Interviewer: The target is a carrier domain-containing protein from Acidobacteriota: MNDAFILAGIRDVARKHVGWEGPIEPDMRLVEDLSLDSIKLLTLAIEVENRFQICLDPERDHELITVRDLVAAISHQISDTQKPEEENSHRDTEDTE

The starting antibody Fv, numbered sequentially along each chain, is: VH: EVQLVESGGGLVKPGGSLRLSCAASGFYSRDFLESWVRQTPEKRLEWVATIIQIIGMRYFPDSVQGRFTISRDNAKNSLYLQMNSLRAEDTAVYYCARYPVGADSDGSMSWGQGTTVTVSS VL: DIVMTQTPLSLSVTPGQPASISCKSSQSLVSSDGNSLLNWYLQKPGQSPQLLIYLASNRASGVPDRFSGSGSGTDFTLKISRVEAEDVGVYYCLQEKGLPGTFGGGTKVEIK

Modelled complex:
Amino acid sequence: MNDAFILAGIRDVARKHVGWEGPIEPDMRLVEDLSLDSIKLLTLAIEVENRFQICLDPERDHELITVRDLVAAISHQISDTQKPEEENSHRDTEDTE
Amino acid sequence: EVQLVESGGGLVKPGGSLRLSCAASGFYSRDFLESWVRQTPEKRLEWVATIIQIIGMRYFPDSVQGRFTISRDNAKNSLYLQMNSLRAEDTAVYYCARYPVGADSDGSMSWGQGTTVTVSS
Amino acid sequence: DIVMTQTPLSLSVTPGQPASISCKSSQSLVSSDGNSLLNWYLQKPGQSPQLLIYLASNRASGVPDRFSGSGSGTDFTLKISRVEAEDVGVYYCLQEKGLPGTFGGGTKVEIK
């Protein structure tokens, strides 16, 4: 899965769930340039996990400062944790691990 | 409704260390912003640590930066505050607080009952 | 950090009379969605703080309509139209625009 595909998904999540209608480019900073408060930043992270069917790993990808950092974190998790497509890939409404 | 229970407070000398715990009932905390807030004897409220576990972000005010750390244990659904190099001005009641996200909520925080930390010679 | 300046430090109010509390921030609290990220809390004696107002002007669930919040940007006001005995406690504003969030210094409200 390439970075352009991941970036498009981030843009969709930001528009749909965070209400950001502005540009999103790789060198923009998540807090300062997207003006995300802590709640919106958490919302973005949760909905990115749902969109790409991943679990972000803060031990691997600490210091997510820019959009590029987020793209890289998503890319790492897709490459390492992608499962074959099956009927049980549906998510229930709980956030249990 | 989540319940938050703080523990680990006590009397400690300046320069000492203390570790506070916050046990939460209910679901694990990936969908929550979690924080430590303290109330001084003068009744001032100060935000002293925040963690956004899902992305590994931690925030501290200048007054505690470098002395306090925040962490959690997902299996125990517990939040921790490690306090080092304690000073008299760190004397306070320490609350943990949890702020739900992902629901279209009114931004309501859940607060524990607090645990008292006294730093005295 | 964003500095929150809250006035007055205390109020002594006759029951049934209005009260007004001011909170000013050192920076704008307006978020990308246009809301001002300013909350008001009441801590009654012996209790943890409870939310009264969120996003500057919205009453939290269960909060009586005698409480109202107003303001935007840097200047905010909490009004109690008719103070009752149960309104005794310390009122705080909290900004959540910056990380970390910061509180005002508090306003103690007492009944005469």

Where do they meet?

Designer: On a largely helical site. Heavy-chain loops cover target I39, L41, L42, I46 and L64, while salt bridges join heavy-chain R30 to target E49 and light-chain D33 to target K40. All structures and binding effects here are computed, not measured.

Interviewer: What does light-chain L99->M do?

Designer: It is predicted to strengthen binding. In CDR-L3, leucine touches target S38, while the longer, flexible methionine also reaches V31 and D37, which may help. This variant becomes the reference, the design that further substitutions build on and are compared with.

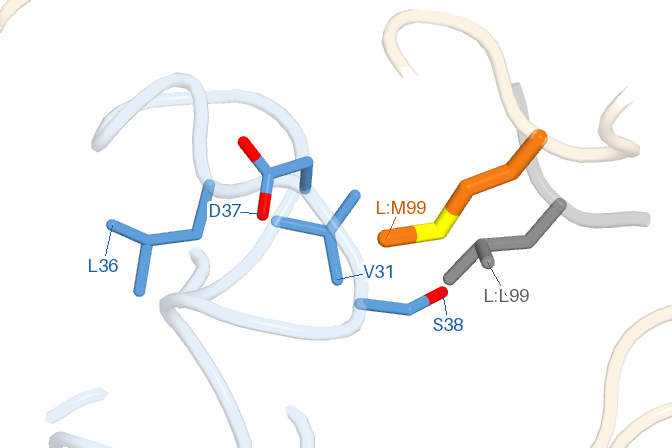
Light-chain L99->M near target V31, D37 and S38, with the old side chain gray, the new orange and target residues blue. These views use one predicted model apiece and draw its polar contacts as dashes; some don't hold up in repeat predictions, and the text doesn't count them.

Interviewer: And heavy-chain G56->N?

Designer: Predicted binding is about unchanged, so glycine stays. It only grazes target P58 and E63 from CDR-H2, whereas asparagine hydrogen-bonds to the target D61 backbone. That bond may merely replace one with water.

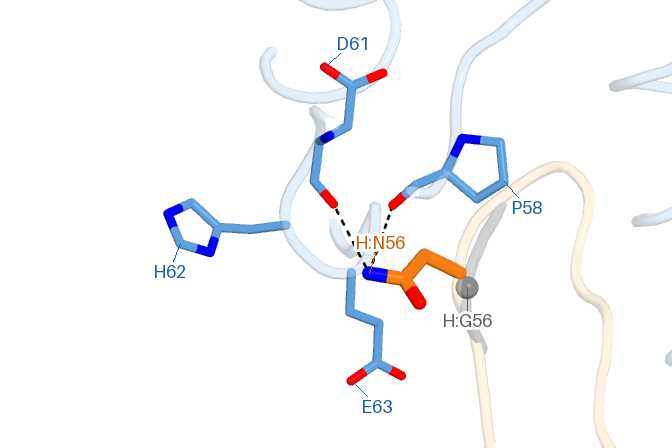
Heavy-chain G56->N near target P58, D61 and E63.

Interviewer: What about heavy-chain R30->F?

Designer: Predicted binding is far weaker, and arginine stays. From CDR-H1 it pairs with target E49 and hydrogen-bonds to the target L56 backbone. Phenylalanine's side chain can do neither, a likely cause, though its placement is uncertain.

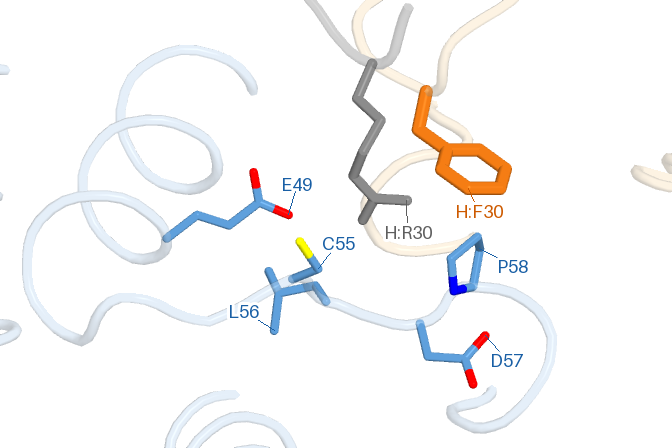
Heavy-chain R30->F near target E49, C55 and L56.

Interviewer: Heavy-chain D31->Y with I55->F?

Designer: The pair scores above the reference and replaces it. In CDR-H1, tyrosine keeps aspartate's contact with target I46, hydrogen-bonds to target E49 and removes a negative charge near it. In CDR-H2, phenylalanine extends isoleucine's contacts with target L41 and L64 to L30 and A45, and its backbone bonds to that of L64. Either substitution could be responsible.

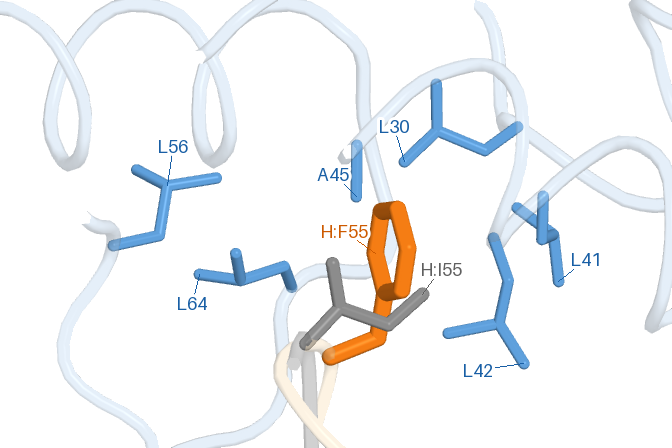
Heavy-chain I55->F among target L30, L41, A45 and L64.

Interviewer: How do light-chain S31->Y and L37->R fare?

Designer: They are predicted to weaken binding greatly, and neither is kept. In CDR-L1, tyrosine gains a hydrogen bond to target D37, which serine only brushes, but arginine loses leucine's packing there. The antibody shifts and heavy-chain F55 loses its backbone bond, suggesting the added bulk fits poorly.

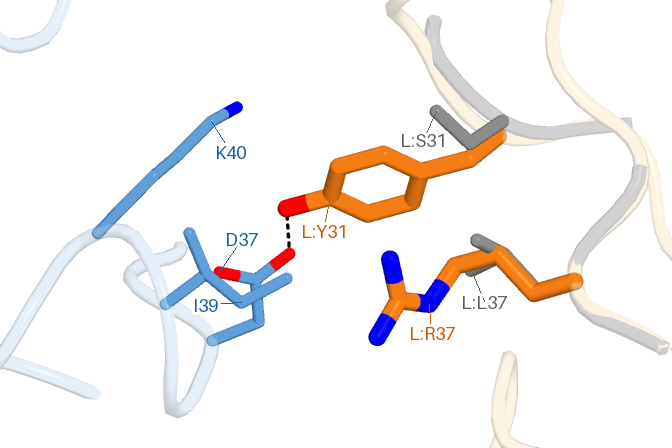
Light-chain S31->Y and L37->R near target D37, I39 and K40, with the old binder laid onto the new pose.

Interviewer: Heavy-chain V101->Q with light-chain S31->V?

Designer: This variant scores below the reference and is dropped. The CDR-H3 valine rests on target I39 and L42, while polar glutamine finds no lasting contact. The new light-chain valine meets target D37, but apparently cannot offset the lost hydrophobic packing.

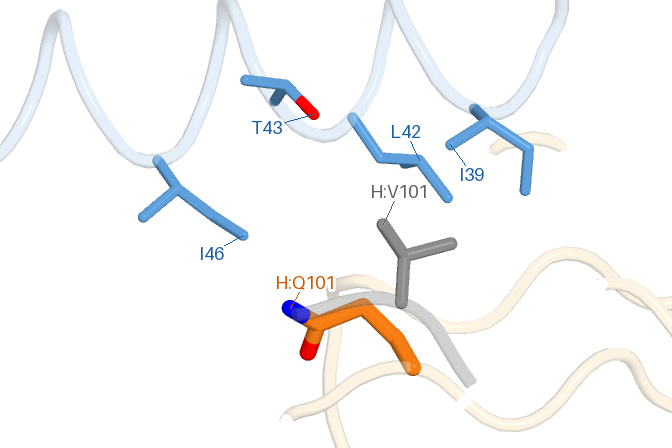
Heavy-chain V101->Q near target I39, L42 and I46.

Interviewer: And heavy-chain M57->N with light-chain M99->N?

Designer: Predicted binding is much weaker, so both methionines remain. Heavy-chain M57 covers target L30, V31, L41 and I65, a greasy patch that short, polar asparagine hardly reaches. Light-chain N99 trades packing for a hydrogen bond to target S38. Uncovering nonpolar surface is a plausible cost.

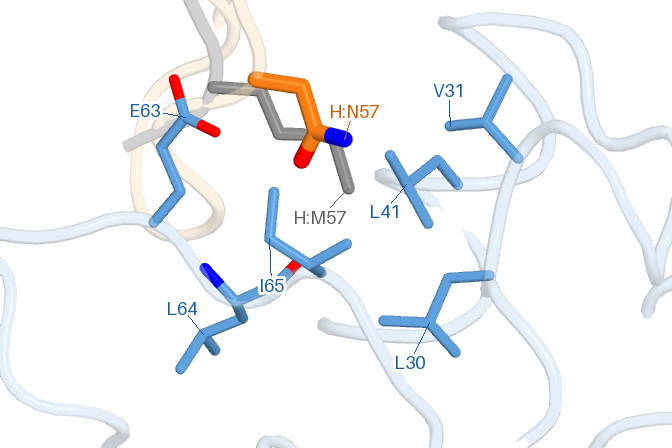
Heavy-chain M57->N near target L30, V31, L41 and I65.

Interviewer: What of heavy-chain Y59->I and G102->W, plus light-chain L37->S?

Designer: Together they are predicted to weaken binding and are left behind. The heavy-chain positions lose faint contacts with target V31 and I46, so their new hydrophobic side chains have no steady partner. Serine swaps leucine's packing against target D37 for a hydrogen bond. The individual effects cannot be separated.

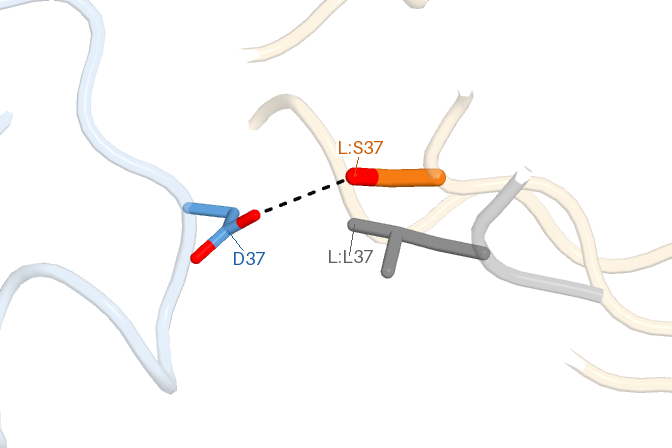
Light-chain L37->S beside target D37.

Interviewer: Heavy-chain G56->N and P100->N, with light-chain K97->L?

Designer: Predicted binding is stronger, and all three enter the reference. Unlike glycine, heavy-chain N56 bonds to the target backbone at P58 and D61 and touches H62. Heavy-chain position 100 still has no stable contact, and light-chain 97 still skims target D37. Since G56->N alone is neutral, its companions probably matter, though the contacts don't show how.

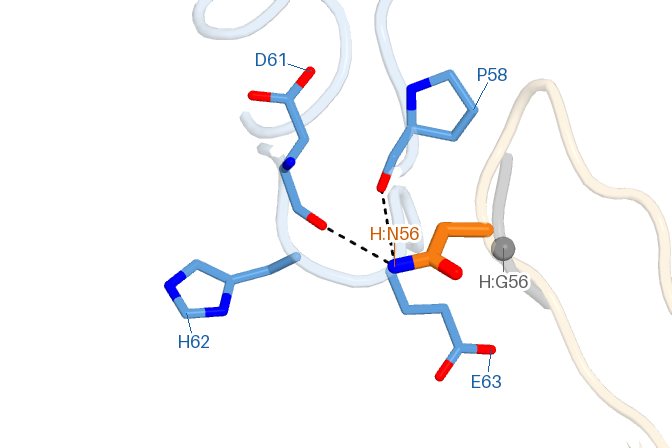
Heavy-chain G56->N near target P58, D61 and H62.

Interviewer: What happens with the reversal, light-chain M99->L?

Designer: It scores about level, and methionine stays. Contact moves from target S38 to V31. Methionine's earlier advantage seems to depend on the surrounding design.

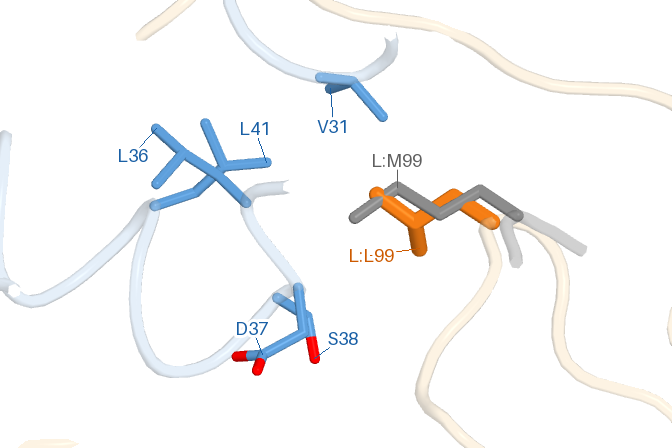
Light-chain M99->L near target V31 and S38.

Interviewer: Heavy-chain Y59->F?

Designer: It is predicted to weaken binding, so tyrosine remains. Without its hydroxyl, this CDR-H2 ring sits more firmly against target V31, but heavy-chain Y31, Y99 and V101 lose contacts with target A45, L42 and I46, respectively. Those losses may outweigh the local gain.

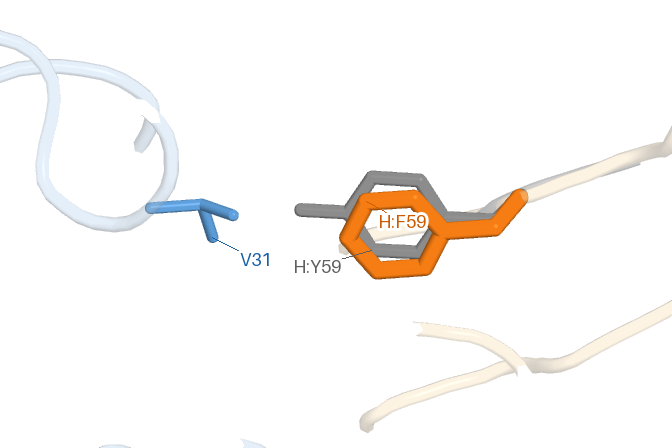
Heavy-chain Y59->F beside target V31.

Interviewer: How about heavy-chain L33->F and S105->D?

Designer: This variant scores above the reference and takes its place. In CDR-H1, leucine scarcely reaches target S38 and L42, while the larger ring presses against both. Heavy-chain position 105 makes no lasting contact either way. Better filling is a reasonable explanation, but neither substitution appears alone.

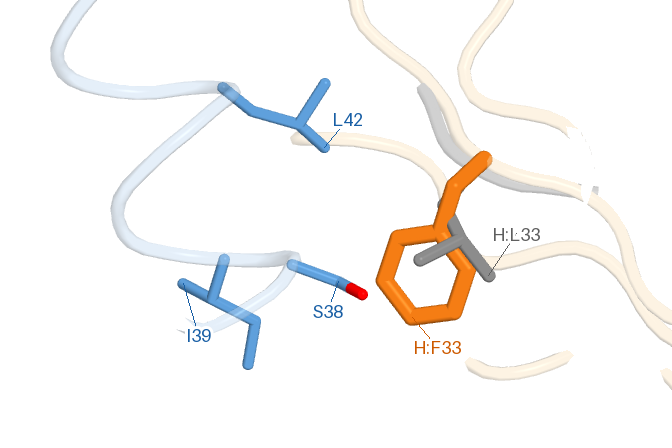
Heavy-chain L33->F near target S38, I39 and L42.

Interviewer: Heavy-chain R30->Q with Q53->K?

Designer: Predicted binding is weaker, and both are discarded. Shorter, neutral glutamine loses arginine's salt bridge to target E49 and its contacts with C55 and L56. Lysine loosens CDR-H2's contact with target P58. A positive charge elsewhere seems no replacement for a well-placed one.

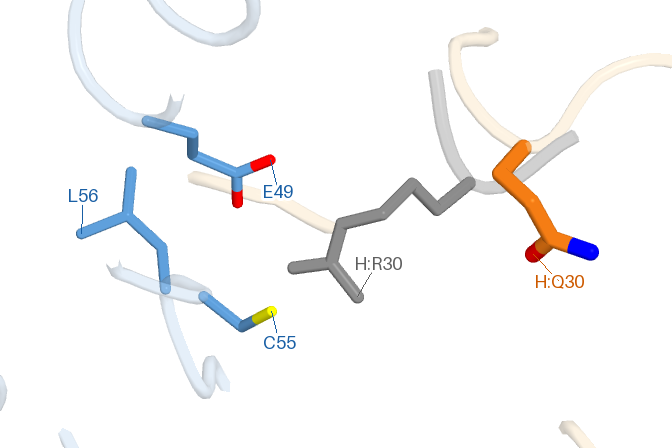
Heavy-chain R30->Q near target E49, C55 and L56.

Interviewer: And heavy-chain F55->L with M57->I?

Designer: They score below the reference, which stands. Leucine loses the ring's contacts with target L30 and L44, along with the backbone bond to L64. Isoleucine keeps target L30 but exchanges V31 and L41 for L64. Both may cover this hydrophobic patch less fully.

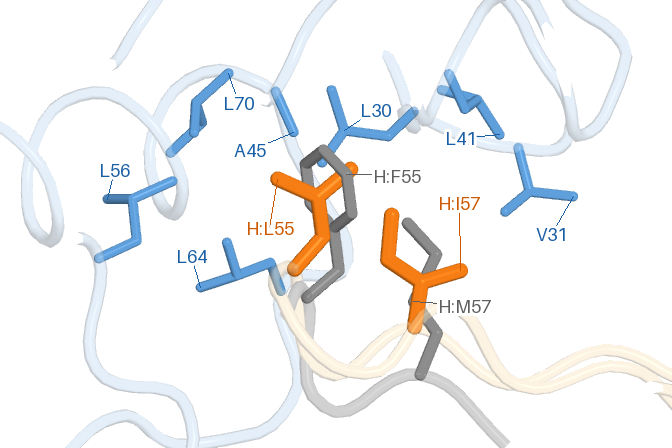
Heavy-chain F55->L and M57->I among target L30, V31, L41 and L64.

Interviewer: What if heavy-chain F55->L comes with light-chain M99->L?

Designer: Predicted binding is again weaker, and neither is adopted. Both light-chain side chains touch target V31. Heavy-chain L55 keeps the backbone bond this time but still misses target L30 and L44. Because M99->L alone is neutral in an earlier reference, the missing ring is the likelier cause.

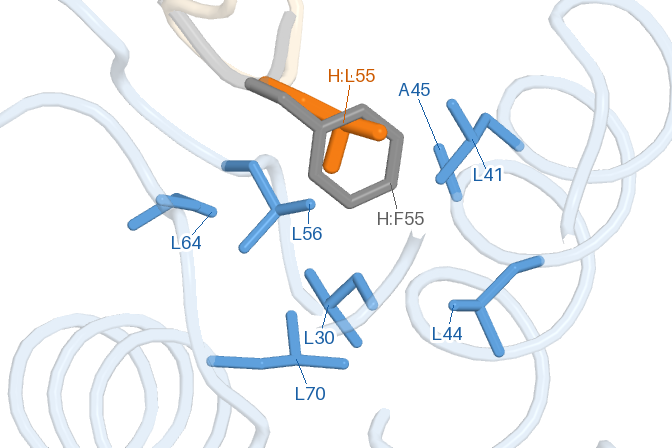
Heavy-chain F55->L among target L30, L41, L44 and L64.

Interviewer: Heavy-chain Q53->W and M57->L?

Designer: Predicted binding hardly moves, so the reference holds. Tryptophan lies against target P58, as glutamine does, and leucine contacts target I65 in place of L30, V31 and L41. Heavy-chain position 57 may tolerate some other hydrophobic residues, unless the two effects cancel.

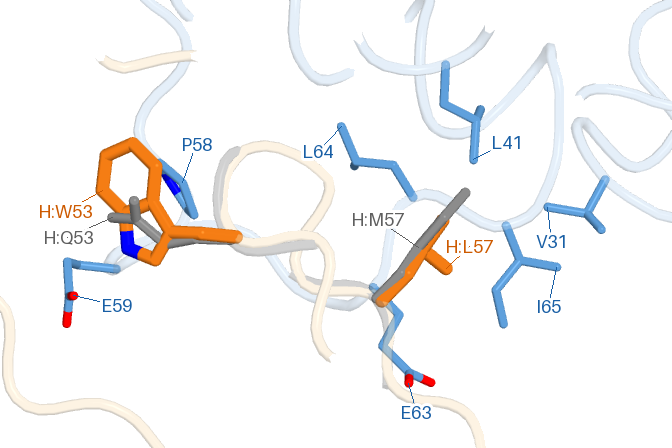
Heavy-chain Q53->W and M57->L near target V31, L41, P58 and I65.

Interviewer: What does heavy-chain I52->N do?

Designer: It is predicted to weaken binding sharply, so isoleucine stays. That CDR-H2 residue rests against target S38, while asparagine only grazes target L41 and L42. So small a contact change doesn't explain the size of the loss; perhaps isoleucine also supports the loop's shape.

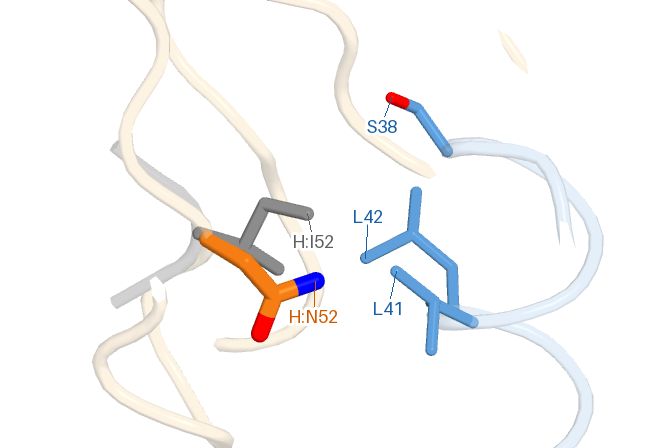
Heavy-chain I52->N near target S38, L41 and L42.

Interviewer: Which design comes out best overall?

Designer: The one with heavy-chain D31->Y, L33->F, I55->F, G56->N, P100->N and S105->D, plus light-chain K97->L and L99->M. Its predicted binding is far stronger than the starting design's, and its interface is modelled with confidence.

Its sequence is: VH: EVQLVESGGGLVKPGGSLRLSCAASGFYSRYFFESWVRQTPEKRLEWVATIIQIFNMRYFPDSVQGRFTISRDNAKNSLYLQMNSLRAEDTAVYYCARYNVGADDDGSMSWGQGTTVTVSS VL: DIVMTQTPLSLSVTPGQPASISCKSSQSLVSSDGNSLLNWYLQKPGQSPQLLIYLASNRASGVPDRFSGSGSGTDFTLKISRVEAEDVGVYYCLQELGMPGTFGGGTKVEIK

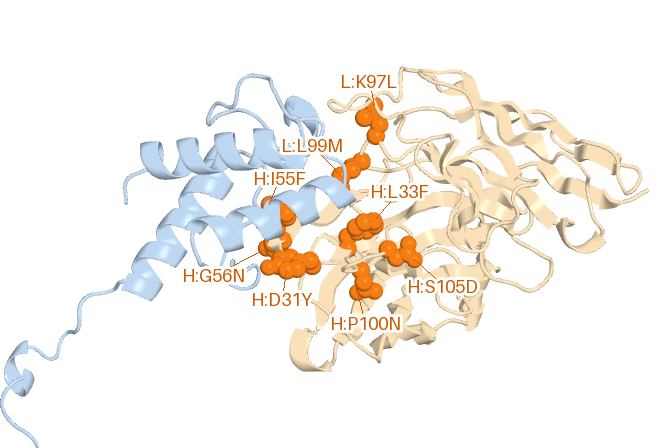
The whole final complex, with the target pale blue, the binder pale orange and substituted side chains as orange spheres.

Interviewer: So what does this target want from a binder?

Designer: The predictions favor hydrophobic coverage of its helices: aromatic rings at heavy-chain 31, 33 and 55, isoleucine at 52, methionine or possibly leucine at 57, and valine at 101. Several of these preferences rest on combined substitutions.

Around that core, they favor heavy-chain R30 and Y31 facing target E49, and tyrosine over phenylalanine at heavy-chain 59. The best model also has heavy-chain N56 bonding to the target backbone and light-chain D33 paired with target K40, while light-chain 99 appears to accept methionine or leucine.

They disfavor polar replacements in the hydrophobic core, losing heavy-chain R30, and enlarging light-chain 31 and 37 together. A new hydrogen bond alone is no assurance of stronger predicted binding.